Biochemist: What surface does the binder cover on this bacterial IS200/IS605 family transposase?

The target sequence: MSDSVYSEINFHITWHTKSNLPLIKPEIETKLFQFLKHKIIETSEVYFHAVGGIEDHIHLAVSVPPSLLMSEWIGQLKGGSSYHINQTSNHKLLQWQRGYGIVSFGTKDLQWVINYVLN

The starting minibinder: VTFKEAMKIQDEIYDALSSDEIQEKYKDIVQVMILPVDENGNKYYLIVIVLTDKDGNIIIKPLKLPID

The predicted pose of the binder on its target:
Amino acid sequence: MSDSVYSEINFHITWHTKSNLPLIKPEIETKLFQFLKHKIIETSEVYFHAVGGIEDHIHLAVSVPPSLLMSEWIGQLKGGSSYHINQTSNHKLLQWQRGYGIVSFGTKDLQWVINYVLN
Amino acid sequence: VTFKEAMKIQDEIYDALSSDEIQEKYKDIVQVMILPVDENGNKYYLIVIVLTDKDGNIIIKPLKLPID
Repeated sequence: MSDSVYSEINFHITWHTKSNLPLIKPEIETKLFQFLKHKIIETSEVYFHAVGGIEDHIHLAVSVPPSLLMSEWIGQLKGGSSYHINQTSNHKLLQWQRGYGIVSFGTKDLQWVINYVLN
Repeated sequence: VTFKEAMKIQDEIYDALSSDEIQEKYKDIVQVMILPVDENGNKYYLIVIVLTDKDGNIIIKPLKLPID
């Protein structure tokens, strides 16, 4: 009954490949972005806005509920994505650096952040 | 600075922290920008870098970016 909470929580999140190696080649990029998008969309009360990046890091724009434990959830996205990519090879194609960058932003800036992520 | 400028600065700082030298020195690097802060009319974006060294000690490095 009384667990209604008004919240507008938007994040820009970034993380890098191990040693900033240019591991995110075009063929890996497509699979990586599809995995991240699907995993995020599956998460209750989380809204996917954009994923982007270049060969050594990714950017992500999402809206999340206040109940989400961000460090744990980001760890699951990173670990799941590298595992998924590496499943199809005897070699580690993708390995992430520890840590992440995270920035909150107001909904008035959402379209700008989406464009920032995609370009 | 504007929000857009602060976003670019935060990404540049995180890119610099991603070097092998820094990553080998620390166990974890998390960067959080806390927006906006108002101290008696002095408005700024606060960037907080949280580092955990290999002994588990937490080091917090704040940076203030004045809002125009």

Structural biologist: It covers part of a sheet, including the target's H12, T14, H16 and Y100 to F105, along with nearby loops and a helix bearing W112 and Y116. The binder lays its first helix across this surface and pairs a strand with the sheet. All structures and outcomes here are predictions, with no binding measured.

Biochemist: In the binder's first helix, K4 rests against the target's W112. What does K4->Q do?

Structural biologist: Computed binding goes up, making this the incumbent, the best design so far. Glutamine keeps the contact, so a neutral amide may suit that aromatic neighbour better than a long, charged chain.

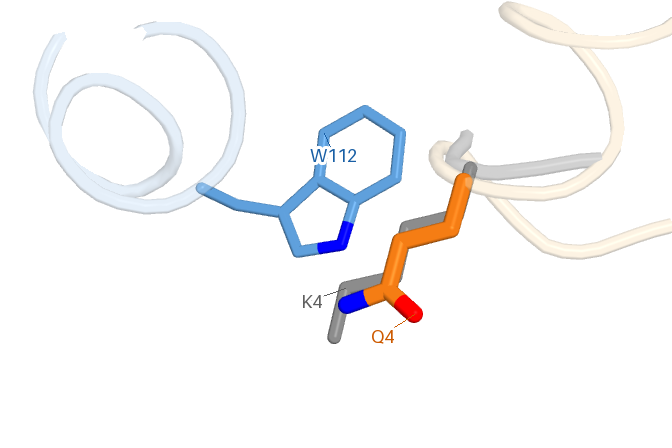
K4->Q beside the target's W112, with the old side chain gray, the new one orange and target residues blue. These views use one predicted model apiece and draw its polar contacts as dashes; a bond that most other predictions lack is treated as absent in the text.

Biochemist: Next is Q10->F/Q31->M. Helix residue Q10 touches the target's V103, and strand residue Q31 makes a backbone hydrogen bond with its I102.

Structural biologist: Computed binding goes up sharply, and both are kept. F10 spreads over the target's G101, I102 and V103, while M31 extends the backbone pairing to Y100. Covering that nonpolar patch probably helps, though the credit cannot be divided.

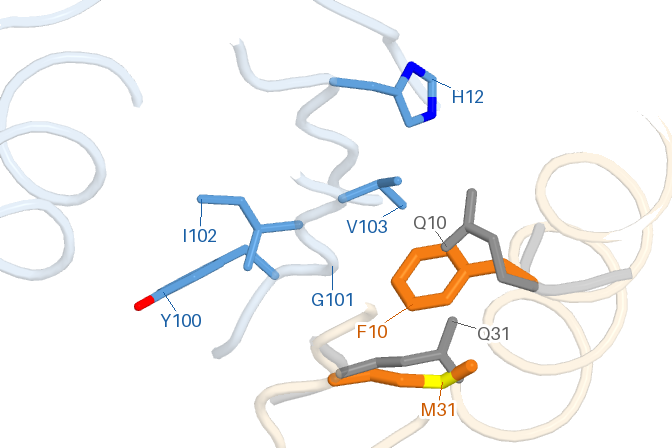
Q10->F/Q31->M with the target's H12 and Y100 to V103.

Biochemist: And F10->D/D11->N? F10 covers that patch, and D11 hydrogen-bonds to the target's H12 and Y116.

Structural biologist: Computed binding goes down steeply. The candidate cannot be placed reliably, so its contacts are unknown. Burying a charge on nonpolar surface could be costly, but D11 changes too.

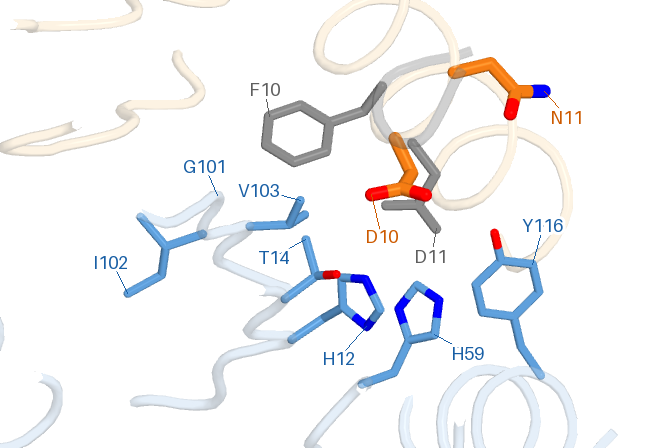
F10->D/D11->N laid onto the earlier design's pose, near the target's H12, G101 to V103 and Y116.

Biochemist: On the binder's strand, V32 leans on the target's I102. What about V32->M?

Structural biologist: Down goes computed binding. M32 pairs by backbone with the target's Y100 and I102, but the binder's D11, Y14 and D15 lose contacts, and D15 nears the target's like-charged D56. Those shifts may outweigh a new salt bridge from the binder's D28 to the target's R98.

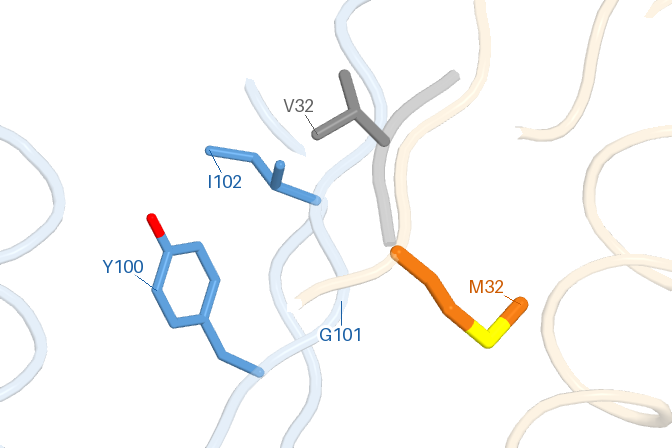
V32->M beside the target's Y100, G101 and I102.

Biochemist: D15->L/V32->S changes that valine again, plus a helix aspartate hydrogen-bonded to the target's H16.

Structural biologist: Computed binding goes up, giving a new incumbent. L15 only grazes the target's H16 and N20, S32 hardly reaches I102, and the binder's S18 shifts a hydrogen bond from the target's Q97 to N20. These contacts offer no clear explanation.

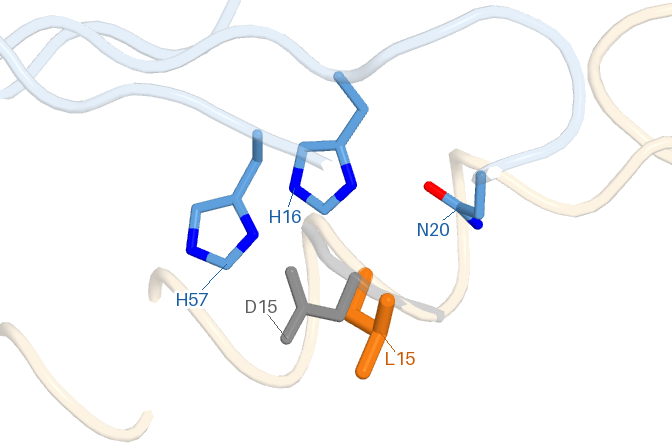
D15->L near the target's H16, N20 and H57.

Biochemist: Then what does L15->D do, reversing the replacement that grazes H16 and N20?

Structural biologist: Computed binding holds level, and L15 stays. Aspartate recovers its hydrogen bond to H16, while S18 loses its side-chain bond to N20. Since this candidate retains S32, the serine likely accounts for the previous gain.

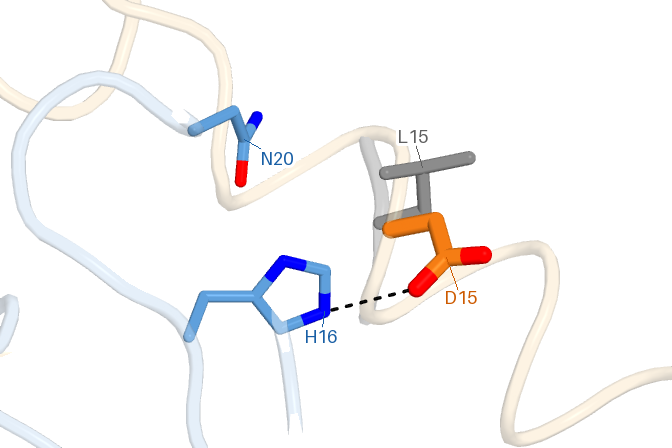
L15->D beside the target's H16 and N20.

Biochemist: Consider D11->S/Y14->W in the helix. D11 hydrogen-bonds to the target's Y116; Y14 lies against its T14, H16, Y100 and G101 and hydrogen-bonds to the Y100 backbone.

Structural biologist: This pair sends computed binding down. S11 still bonds to Y116 but no longer nestles against it. W14 reaches the target's G99 yet lacks the backbone bond, which presumably needs tyrosine's hydroxyl. Either loss could matter.

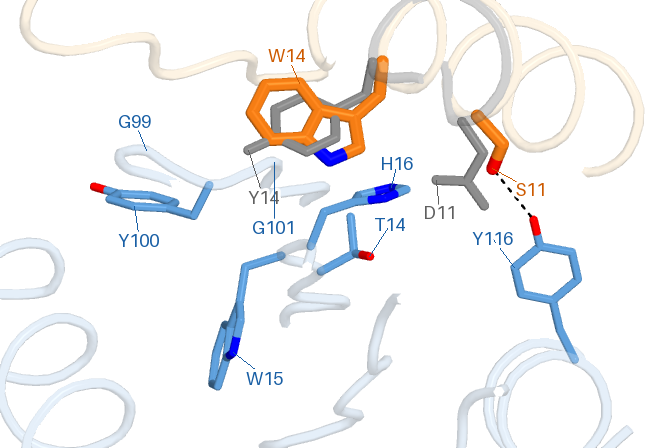
D11->S/Y14->W with the target's T14 to H16, G99 to G101 and Y116.

Biochemist: What of Q23->L/M31->Q? Q23, in the second helix, hydrogen-bonds to the target's Q97, and M31 pairs with its Y100 and I102.

Structural biologist: Computed binding goes a long way down. L23 touches the target's Q97 and R98 but cannot make the side-chain hydrogen bond, and Q31 has no lasting target contact. Weaker strand pairing is a plausible cause, though neither replacement is isolated.

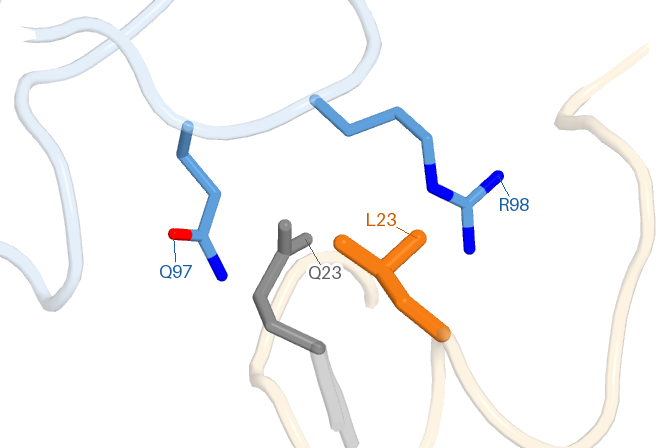
Q23->L beside the target's Q97 and R98.

Biochemist: Now M7->F/V30->T. Helix residue M7 sits among the target's H12, V103, W112 and Y116, and strand residue V30 meets its Y100.

Structural biologist: Again computed binding goes down heavily. F7 keeps those neighbours and adds the target's V113, while T30 still meets Y100. The contacts don't explain it; a rigid ring might crowd the pocket, or a hydroxyl might suit Y100 poorly.

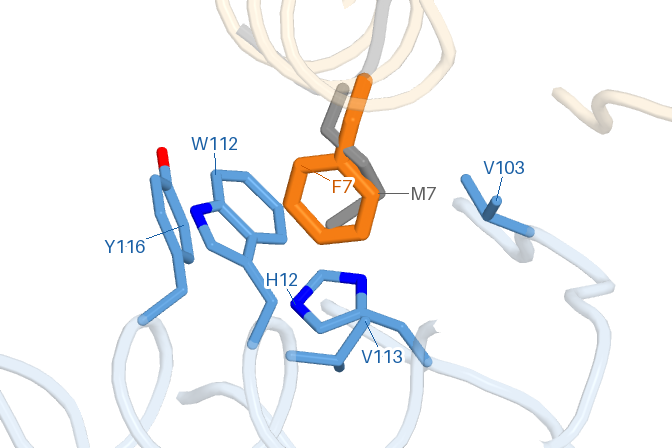
M7->F among the target's H12, V103, W112, V113 and Y116.

Biochemist: The binder's M33 touches the target's V103 and pairs by backbone with I102 and S104. How does M33->L fare?

Structural biologist: Computed binding goes down. Leucine keeps V103 and I102 but loses the S104 bond. Its branched shape may nudge the end of the strand away.

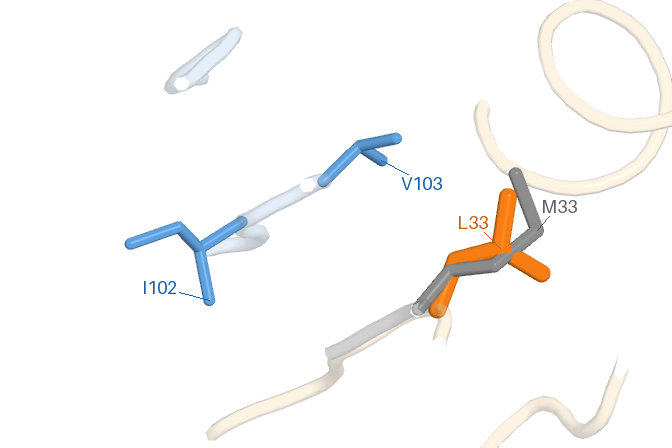
M33->L beside the target's I102 and V103.

Biochemist: What about M7->H alone, in the pocket lined by H12, V103, W112 and Y116?

Structural biologist: It takes computed binding down sharply, although histidine keeps those neighbours and hydrogen-bonds to the target's H12. As with phenylalanine, a stiff ring may fit badly, and burying polar atoms could add a cost.

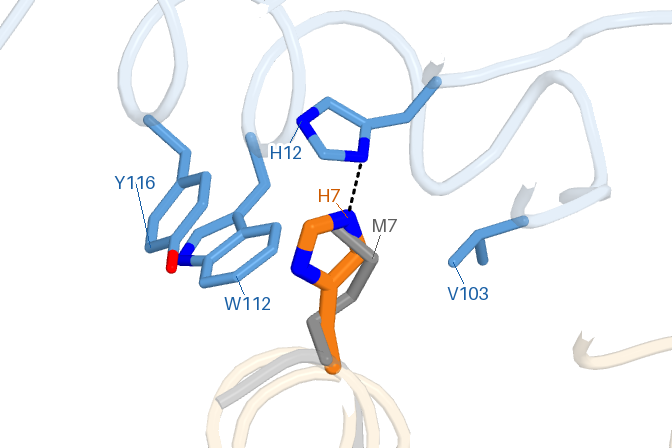
M7->H among the target's H12, V103, W112 and Y116.

Biochemist: And M7->T, replacing the same pocket methionine?

Structural biologist: Computed binding is essentially unchanged, so M7 remains. Threonine reaches only the target's W112 and Y116. The pocket seems to tolerate underfilling better than it tolerates a ring.

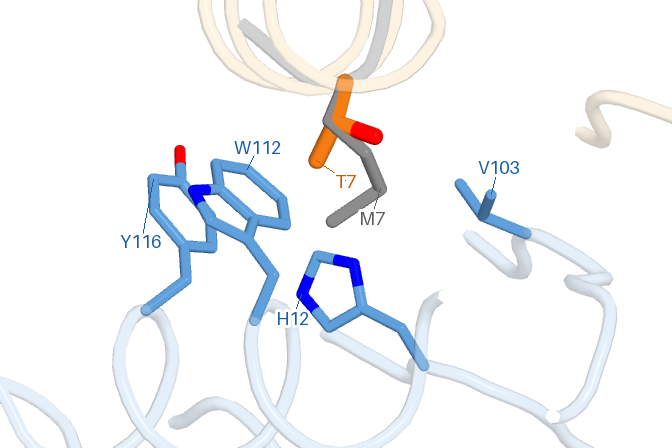
M7->T with the target's H12, V103, W112 and Y116.

Biochemist: Take F10->M/Y26->W. F10 covers the target's G101 to V103, while Y26, in a binder loop, has no persistent target contact.

Structural biologist: Computed binding goes down by a large margin. M10 touches the same patch and W26 makes a backbone hydrogen bond to the target's R98, but the binder's S18 and Q23 lose bonds to N20 and Q97. Methionine may cover the patch less well, or tryptophan may disturb its surroundings.

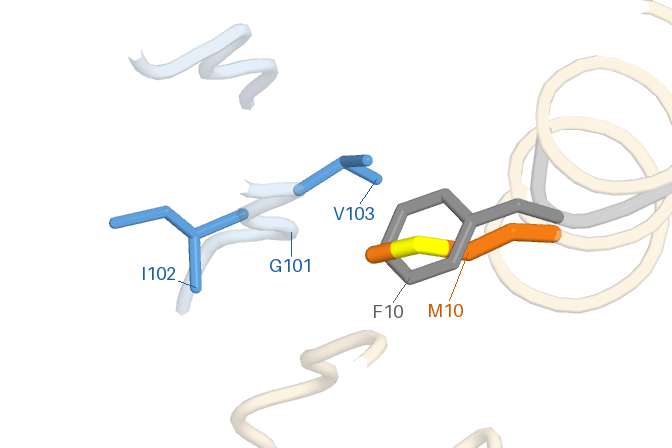
F10->M over the target's G101, I102 and V103.

Biochemist: V30->A shortens the valine lying against the target's Y100. What follows?

Structural biologist: Computed binding goes far down. Alanine scarcely reaches Y100, and the binder's D28 and I29 lose hydrogen bonds to the backbone of the target's G99 and Y100. Valine's nonpolar bulk likely steadies the strand, which would also fit the threonine candidate.

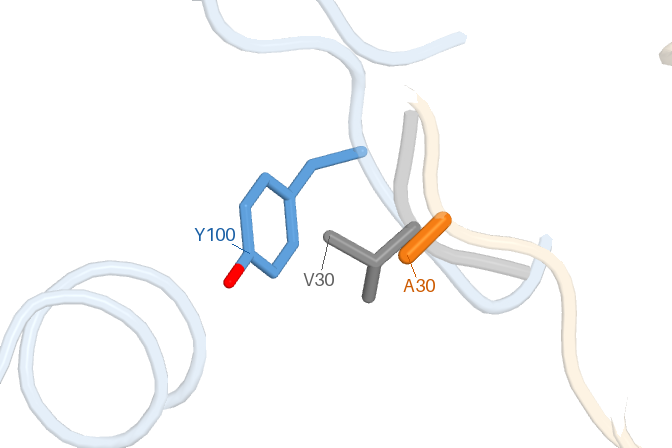
V30->A beside the target's Y100.

Biochemist: What happens with D28->L, at the strand residue hydrogen-bonded to the target's G99 backbone?

Structural biologist: Computed binding goes down. Leucine merely brushes the target's R98 and G99, and its side chain cannot hydrogen-bond, so a polar anchor is probably lost.

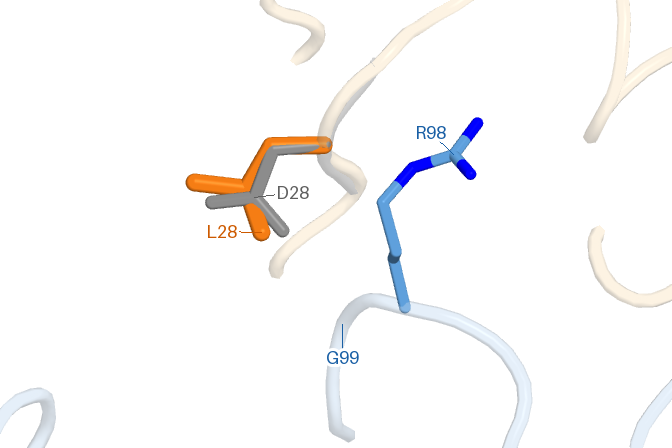
D28->L near the target's R98 and G99.

Biochemist: The binder's S32 hardly reaches the target's I102. Does S32->K change anything?

Structural biologist: Computed binding stays about where it is, and serine is retained. Lysine makes fuller contact with I102, apparently without net benefit.

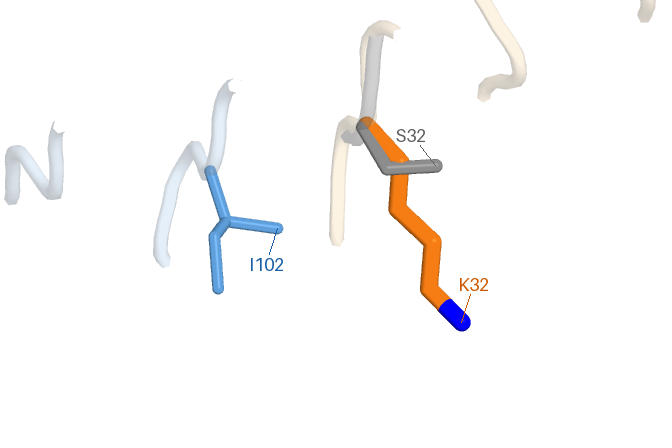
S32->K beside the target's I102.

Biochemist: And S32->D, at that same light contact?

Structural biologist: With aspartate, computed binding goes down. It too lies against I102, so contacts don't explain the difference. A negative charge on a short side chain may sit poorly beside that nonpolar residue.

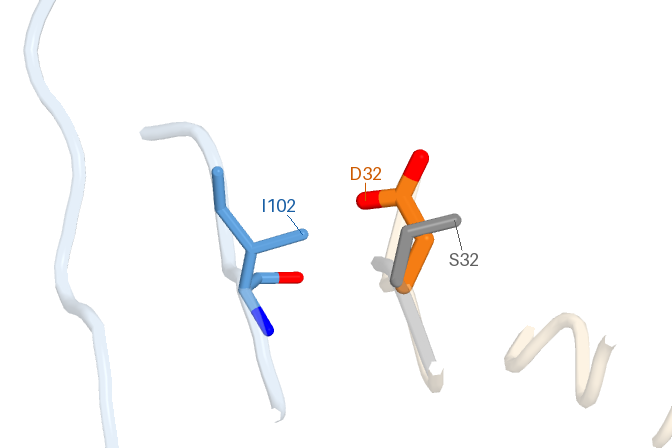
S32->D beside the target's I102.

Biochemist: In the loop after the binder's strand, L35 just skims the target's S104. What does L35->P do?

Structural biologist: Computed binding goes up, and this candidate becomes the incumbent. Proline settles against S104, and its ring may hold the backbone in a suitable shape as the strand ends.

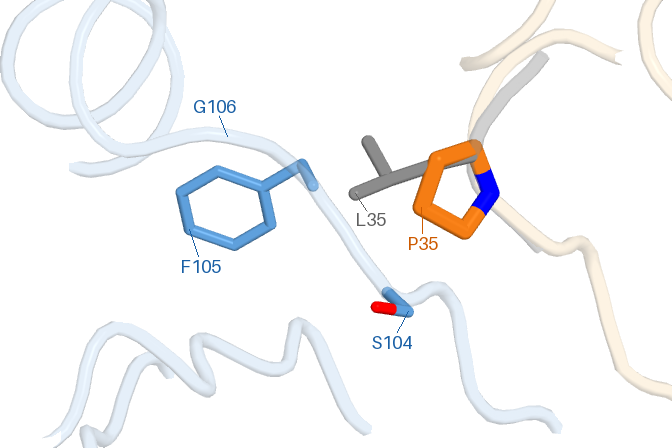
L35->P near the target's S104, F105 and G106.

Biochemist: In this incumbent, Q4 both touches and hydrogen-bonds to the target's W112. What about Q4->N?

Structural biologist: Computed binding shows no real change, and Q4 stays. Asparagine keeps the contact without the hydrogen bond, suggesting that a neutral side chain matters more than that bond.

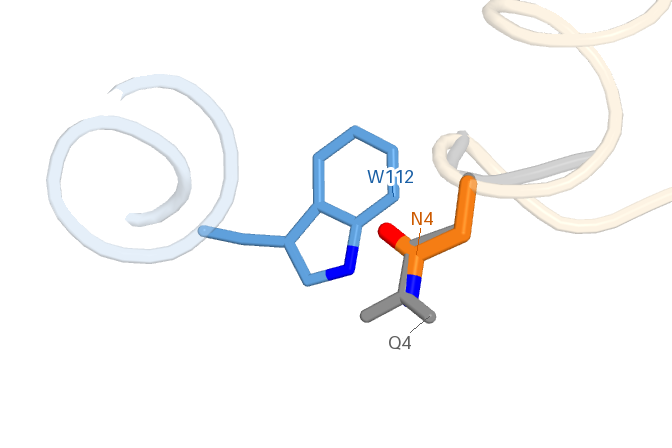
Q4->N beside the target's W112.

Biochemist: Which design comes out best overall?

Structural biologist: The one carrying K4->Q/Q10->F/D15->L/Q31->M/V32->S/L35->P. Its computed binding is far above the start, and its interface is predicted with confidence.

Its sequence: VTFQEAMKIFDEIYLALSSDEIQEKYKDIVMSMIPPVDENGNKYYLIVIVLTDKDGNIIIKPLKLPID

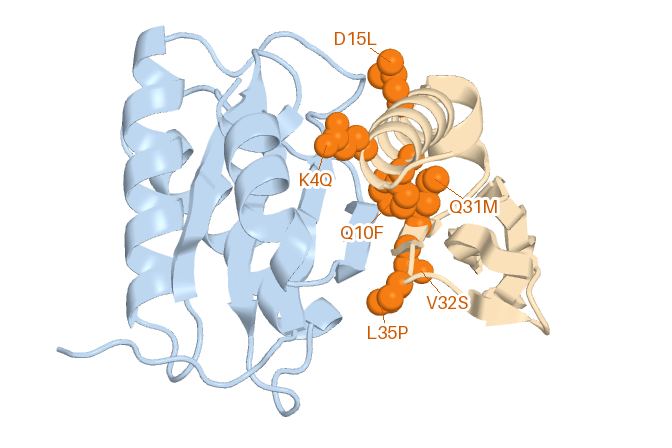
The whole final complex, with the target pale blue, the binder pale orange and side chains that differ from the start as orange spheres.

Biochemist: So what does this target want from a binder?

Structural biologist: The predictions favor a helix covering its nonpolar surface and a strand paired along Y100 to S104. On the binder's helix, they favor a neutral amide at 4 and methionine or threonine at 7, with F3 lying against the target's F105, W112 and V113. F10 over G101 to V103, D11 at Y116, Y14 at Y100 and Q23 at Q97 look worth keeping, although the evidence comes from paired replacements. Position 15 accepts leucine or aspartate.

On the binder's strand, they favor D28 for its hydrogen bond, V30 against Y100, M33 against V103 and probably M31, with serine or lysine at 32 and proline just beyond at 35. They argue against histidine and perhaps other rings at 7, aspartate at 10 (also from a pair), leucine at 28 or 33, alanine at 30, and methionine or aspartate at 32. Extra contacts alone do not ensure better computed binding; side chains that fit while preserving the strand pairing appear to matter more.